# A minibinder against a protein-tyrosine-phosphatase

A tryptophan sits among leucine and isoleucine side chains on a helix of the target, a protein-tyrosine-phosphatase from jawed vertebrates (Gnathostomata). That helix and the loops nearby form the site for a 66-residue helical minibinder. Every structure and every effect on binding described here is predicted by computation, not measured.

Target sequence: MNTTVRRPKAHSRFSKVTKSLYLSNEEAAYNKTLLHAHRITCVINVSVQGPVGIPSVPEYLHIPVADTPNSPLCNYFETVADKIHEVEVNGGCTLVHCVAGISRSATLCLAYLMKHRAMTLREAHTHLKKRRPFIEPNLGFWSQLIGYELQLYGKNTV

Starting binder: GYEEALRELYEYLEAFRRASGNEQKSSDALQAVEFFKSAEEVRRFLRFISGMPEIKEAMERARARQ

Backbone model:
Amino acid sequence: MNTTVRRPKAHSRFSKVTKSLYLSNEEAAYNKTLLHAHRITCVINVSVQGPVGIPSVPEYLHIPVADTPNSPLCNYFETVADKIHEVEVNGGCTLVHCVAGISRSATLCLAYLMKHRAMTLREAHTHLKKRRPFIEPNLGFWSQLIGYELQLYGKNTV
Amino acid sequence: GYEEALRELYEYLEAFRRASGNEQKSSDALQAVEFFKSAEEVRRFLRFISGMPEIKEAMERARARQ
Repeated sequence: MNTTVRRPKAHSRFSKVTKSLYLSNEEAAYNKTLLHAHRITCVINVSVQGPVGIPSVPEYLHIPVADTPNSPLCNYFETVADKIHEVEVNGGCTLVHCVAGISRSATLCLAYLMKHRAMTLREAHTHLKKRRPFIEPNLGFWSQLIGYELQLYGKNTV
Repeated sequence: GYEEALRELYEYLEAFRRASGNEQKSSDALQAVEFFKSAEEVRRFLRFISGMPEIKEAMERARARQ
């Protein structure tokens, strides 16, 4: 036995974004043990396909968006950011996932951090990258996040 | 203005495509254009991508060959 301690693969577990927000790939998101252990009460699936719900999870949102640069994920930034905040203030925890947990779900977490945790895009990205080093929103999502940051903070600088 | 900022972005992306041969990343960045509403957004995006290590290194290697 060359190792006695099995490291979890980076893609097989939840990344803790805040005390009430987690990020993962789809494989981890279907793991009932992980959902229970982290007390997930809301799952947000941001991928093209997915079930209508998860029996053990009271709230489930399906955002059928492809991981392509021209996918308008920005149309969901406000709705998702506000839902994550609502779940938190009601004492629950949210899991946001896509297929790989790299681009789409990371993008939505960044939008939430900017709106409800008062972070600039740079601060949100640094925060999230520290907790899940392999996140990499596609370039179209980056352009959408830049626009969202200006929407949120540009008004306050005028 | 906005059109000038777009021209700057397009010129940078064309230089990157020629320097790297990376058609996909160039195409991905061009698709991002449809979301911009102001010169500020365009120029901020240009600064962001020009600082990305893989893009920056490709552009630096191209200059070094001259």

Each mutant is made from the incumbent, the best design so far, and compared with it.

## Around the target's helix

What happens when F35E puts glutamate in the binder's second helix, where phenylalanine lies against target residues N70, P72, C74 and Q144?

Result: The mutant is predicted to bind far more weakly, and has no reliable placement on the target. Probably a charged group is a poor substitute for a ring that spans the target's loop and helix.

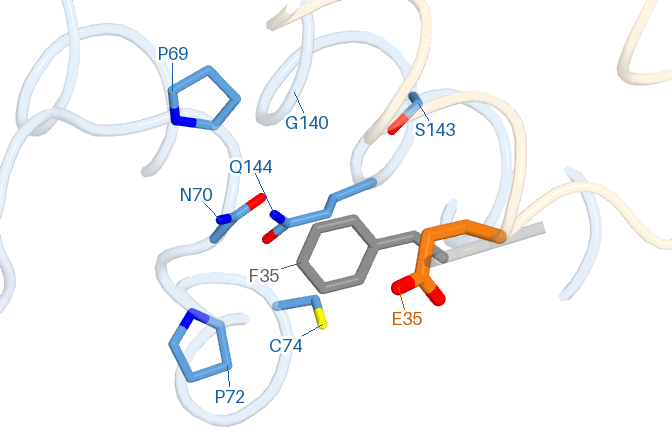
F35E near target P69, N70, P72, C74 and Q144, with the old side chain gray, the new one orange and target residues blue. Only one of the repeated predictions is pictured each time, with dashes for its possible hydrogen bonds; some don't hold up in repeat predictions, and the text doesn't count them.

In the binder's third helix, F48 rests on the target's tryptophan, W142. How does F48L fare?

Result: It is predicted to bind far more tightly and becomes the incumbent. Leucine still meets W142, while binder E40 loses its contact with target L150. The smaller hydrophobic side chain may fit the tryptophan more comfortably, though the contacts hardly explain so large a gain.

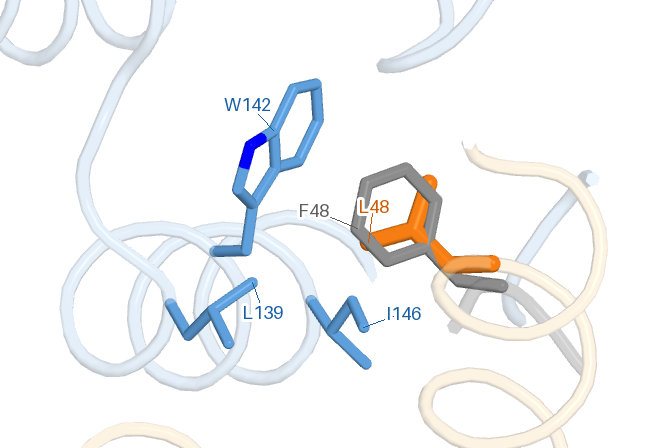
F48L beside target L139, W142 and I146.

S38, in the loop between those two binder helices, only grazes target L150. What does S38L do?

Result: Predicted binding is far weaker, and the complex cannot be modelled with confidence. The turn may need a small polar residue to hold its shape.

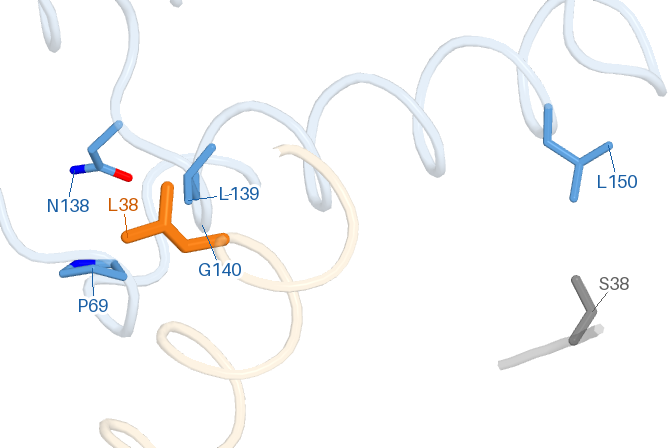
S38L, overlaid on the incumbent's pose, with target P69, L139 and L150.

What about I49Q, at a position in the binder's third helix that just brushes target L139?

Result: The mutant is expected to bind far more weakly, with no convincing bound arrangement. Because isoleucine has so little contact with the target, a plausible cause is that polar glutamine disturbs the binder's own packing.

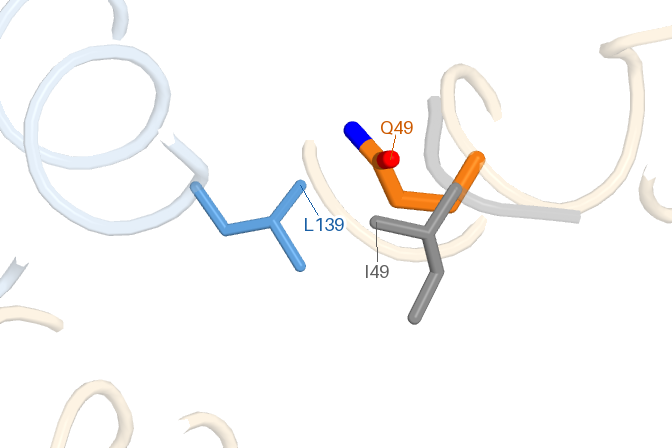
I49Q, overlaid on the incumbent's pose, with target L139.

## The binder's second helix

Binder A32 makes a backbone hydrogen bond to target S143. What follows from A32T?

Result: It is predicted to bind far more weakly. Threonine presses against target L139, G140 and S143, and the hydrogen bond disappears. Its branched side chain likely prevents the close approach that alanine allows.

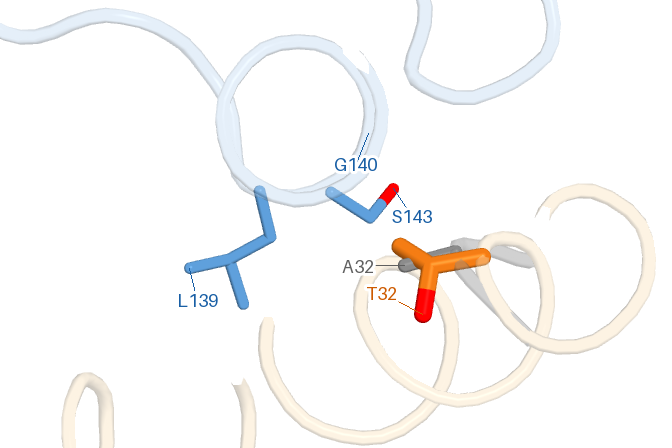
A32T facing target L139, G140 and S143.

Binder D28 leans on target P69. How does the uncharged replacement D28M compare?

Result: Modelled binding is far weaker. Methionine still touches P69, so the contacts do not explain the loss.

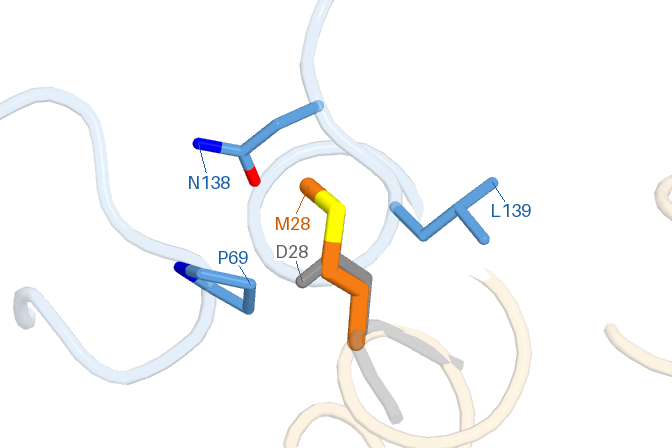
D28M with target P69, N138 and L139.

One turn along, binder Q31 also touches target P69. What is the effect of Q31V?

Result: This mutant is predicted to bind more weakly. Valine reaches both P69 and N70, but binder F35 loses target P72 and binder F45 loses target L139. A short, branched side chain here may shift how the binder sits.

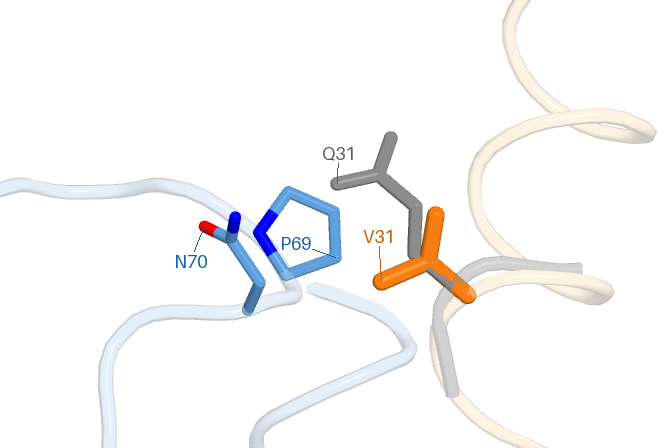
Q31V next to target P69 and N70.

And if the same glutamine on P69 becomes methionine, in Q31M?

Result: Predicted binding is about the same, and Q31 stays. Methionine keeps the P69 contact, suggesting that a long, flexible chain matters more here than the amide.

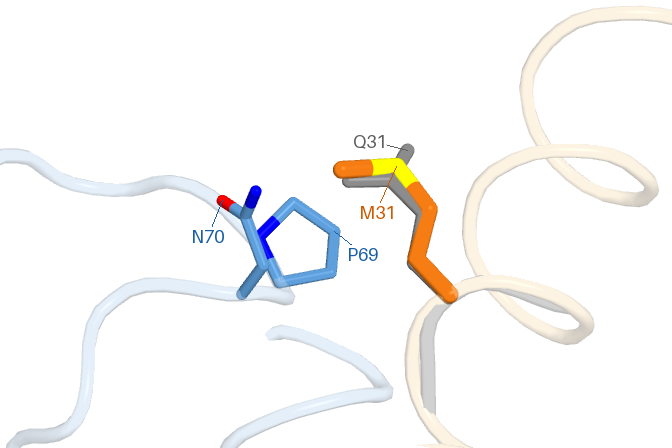
Q31M next to target P69 and N70.

## The binder's third helix and positions beyond it

Binder R44 lies against target I146 and forms a salt bridge with E149. What happens with R44A?

Result: The mutant is predicted to bind more tightly, so R44A joins F48L in the incumbent. Alanine gives up the salt bridge but touches target I146 and N156. Binder R47 gains a hydrogen bond to the backbone of target V158, while binder K25 loses a salt bridge to target E136. Removing the long arginine may let the target's terminal loop settle closer.

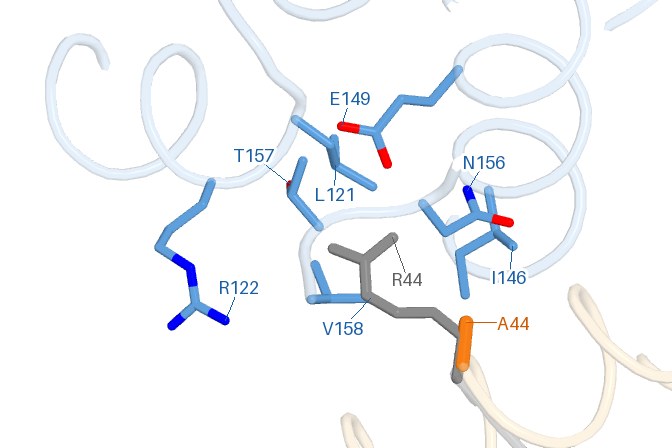
R44A among target I146, E149, N156 and V158.

R63, in the binder's fourth helix, has no lasting contact with the target. Does R63A matter?

Result: Computed binding hardly changes, and the incumbent stands. Alanine makes no lasting contact either, as fits a position away from the interface.

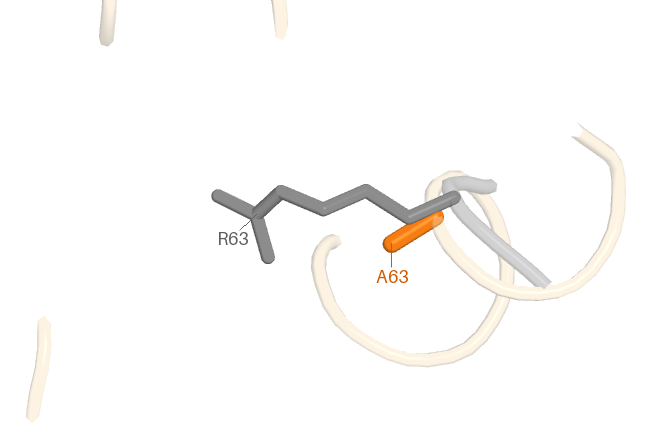
R63A, with no target residue close enough to draw.

Binder F45 sits against target L139, S143 and I146. What comes of adding a hydroxyl with F45Y?

Result: It is predicted to bind far more weakly. Tyrosine keeps L139 and I146 but trades S143 for W142. Binder F35 picks up target P69, L139 and G140, while binder D28 and Q31 leave P69 and A32 loses its hydrogen bond. Accommodating the hydroxyl seems to displace the second helix.

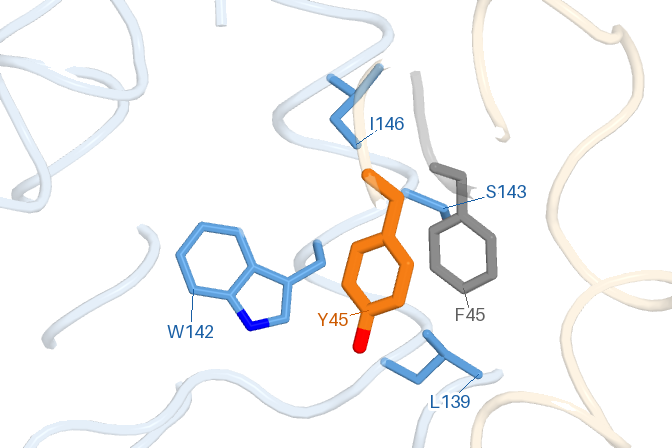
F45Y against target L139, W142, S143 and I146.

Binder E41 contacts target I146 and L150. How does the charge reversal E41R turn out?

Result: Far weaker binding is predicted. Arginine touches G147 and L150 but not I146. Binder F35 loses target C74, and binder E40 loses a hydrogen bond to the backbone of target N156. The K25 salt bridge to target E136 returns and binder L48 reaches target V158, apparently without compensating. Either arginine's length or its charge could be responsible.

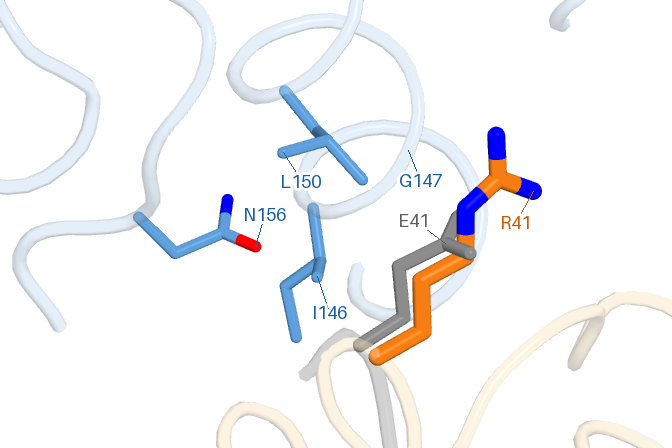
E41R near target I146, G147, L150 and N156.

## The middle of the interface and the helices behind it

What if binder F35, against target N70, P72, C74 and Q144, takes a neutral polar side chain in F35Q?

Result: The mutant is predicted to bind more weakly. Glutamine hydrogen-bonds to target S143, Q144 and the backbone of P69, but of the ring's packing it keeps only Q144. Together with F35E, this suggests that broad nonpolar contact is worth more here than polar bonds.

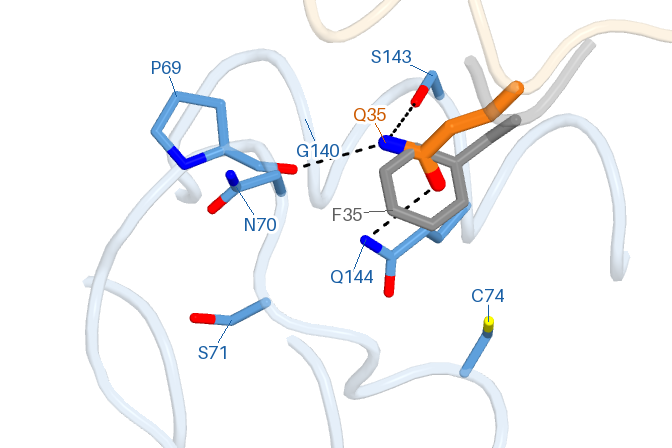
F35Q among target P69, N70, C74, S143 and Q144.

Binder I49 only skims target L139. How does I49M compare?

Result: Binding is predicted to be about equal, and I49 is kept. Methionine also skims L139; binder E40 gains packing against target N156, and binder F35 loses target C74. Set beside I49Q, this points to a need for a hydrophobic residue more than an exact shape.

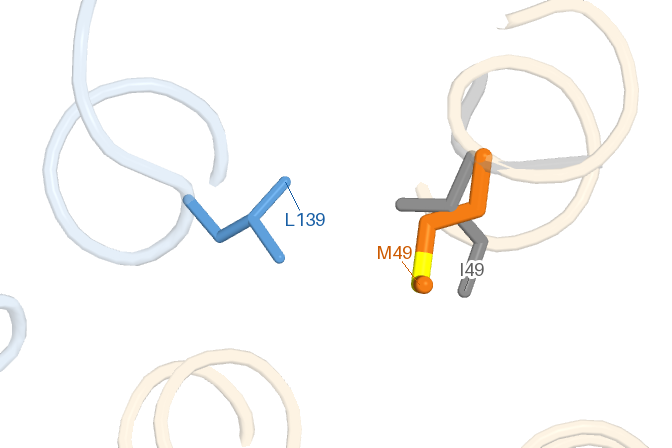
I49M beside target L139.

Y10, in the binder's first helix, makes no persistent target contact. What does Y10R change?

Result: Predicted binding stays much the same, and the mutation is not carried forward. Arginine likewise finds no steady partner on the target.

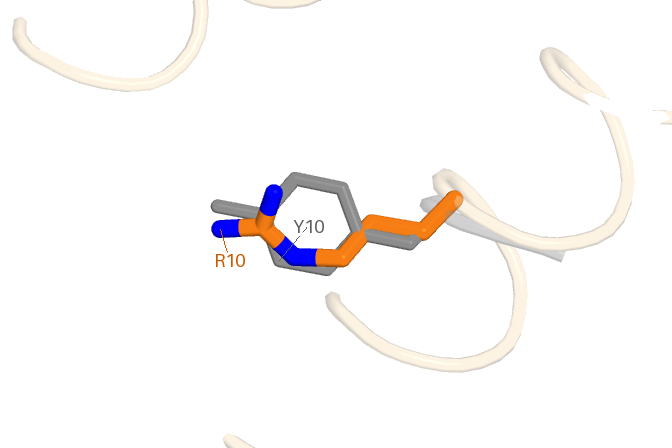
Y10R, with no target residue near enough to show.

F36, in the loop after the binder's second helix, rests on target S143. What is the effect of F36L?

Result: It is predicted to bind more tightly and becomes the incumbent, retaining R44A/F48L. Leucine still touches S143. Binder A32 now packs against target L139, binder F35 against S143, and binder E40 against N156. Less bulk here may let the neighbouring residues seat more closely.

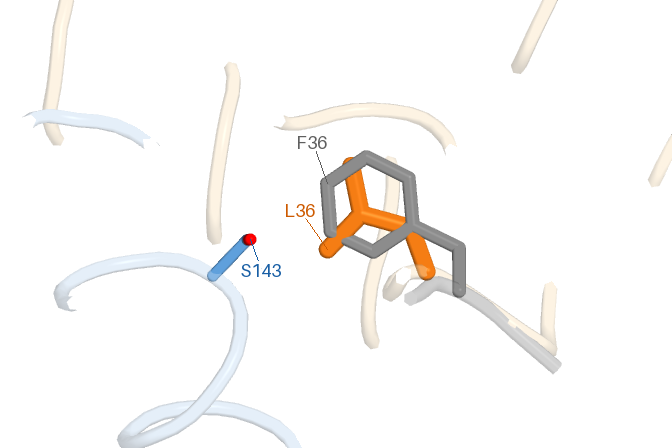
F36L at target S143.

## The target's terminal loop

E40, in the binder's third helix, lies along target K155 and N156 and hydrogen-bonds to the N156 backbone. How does E40M fare?

Result: Modelled binding is about unchanged, and E40 stays. Methionine loses the hydrogen bond and only brushes target L150, G154, K155 and N156, so these edge contacts may contribute little.

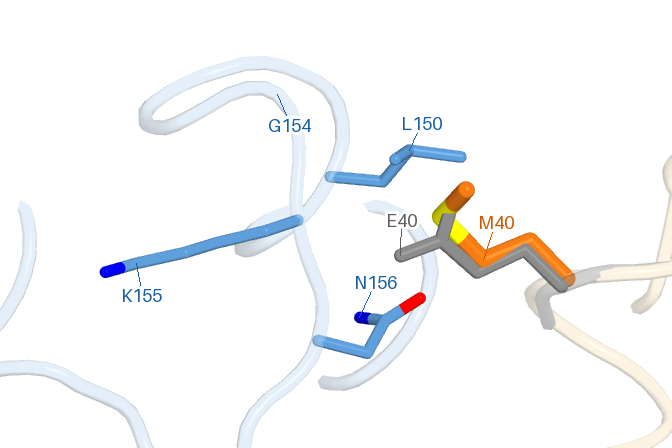
E40M near target L150, G154, K155 and N156.

In the same helix, binder R47 touches target V158 and hydrogen-bonds to its backbone. What happens with R47V?

Result: The mutant is predicted to bind about as tightly as the incumbent, which stands. Valine keeps the V158 contact without the hydrogen bond, and binder K25 regains its salt bridge to target E136. The changes may offset each other, or both may be minor.

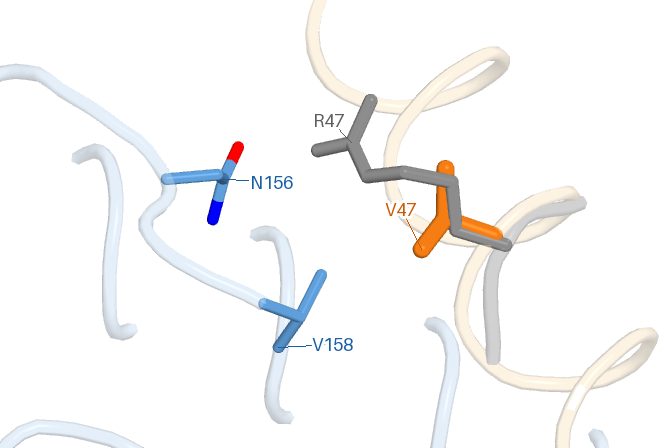
R47V beside target N156 and V158.

What does E40Q do, putting an amide in place of the binder's carboxylate by target K155 and N156?

Result: No real change in binding is predicted, and the incumbent is kept. Like methionine, glutamine lacks the hydrogen bond and only grazes target L150, G154, K155 and N156. The negative charge appears dispensable.

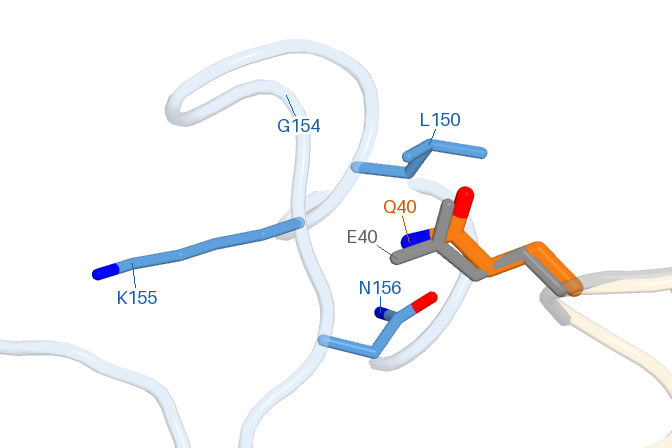
E40Q near target L150, G154, K155 and N156.

## The whole interface

The best design is F36L/R44A/F48L. It is predicted to bind far more tightly than the starting binder, and its interface is modelled with confidence.

Final binder: GYEEALRELYEYLEAFRRASGNEQKSSDALQAVEFLKSAEEVRAFLRLISGMPEIKEAMERARARQ

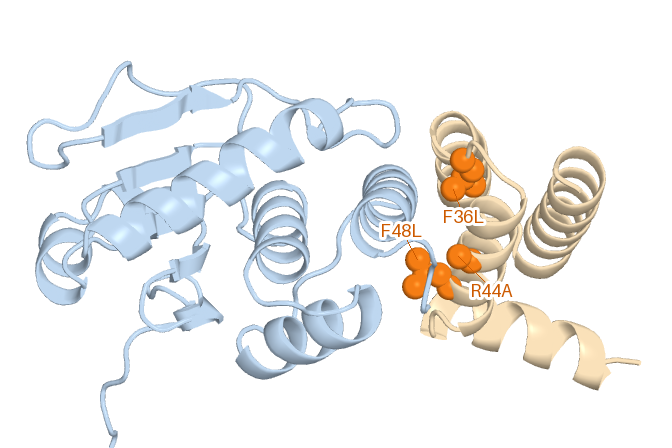
The final complex, with the target pale blue, the binder pale orange and the side chains of F36L/R44A/F48L as orange spheres.

What does this target want from a binder? The predictions favor a close, largely hydrophobic fit along its helix from L139 to L150. Binder F35 bridges that helix and the loop around target P72, while binder F45 covers target L139, S143 and I146. Phenylalanine is favored at both positions over the more polar replacements tried. Around them, the binder does better with modest side chains: leucine at 48 against target W142, leucine at 36 against S143, and alanine at 32 and 44.

The predictions also favor keeping binder D28, S38 and E41, although each is compared with only one alternative. Position 31 suits a long, flexible side chain, and position 49 a hydrophobic one. Binder positions 40 and 47 at the edge, and 10 and 63 away from the target, tolerate the changes tried.

The things to avoid are polar groups at binder positions 35, 45 and 49, added bulk at 32 and 38, valine at 31, methionine at 28 and arginine at 41. Extra hydrogen bonds or salt bridges do not by themselves bring tighter predicted binding at this site, where fit appears to count for more.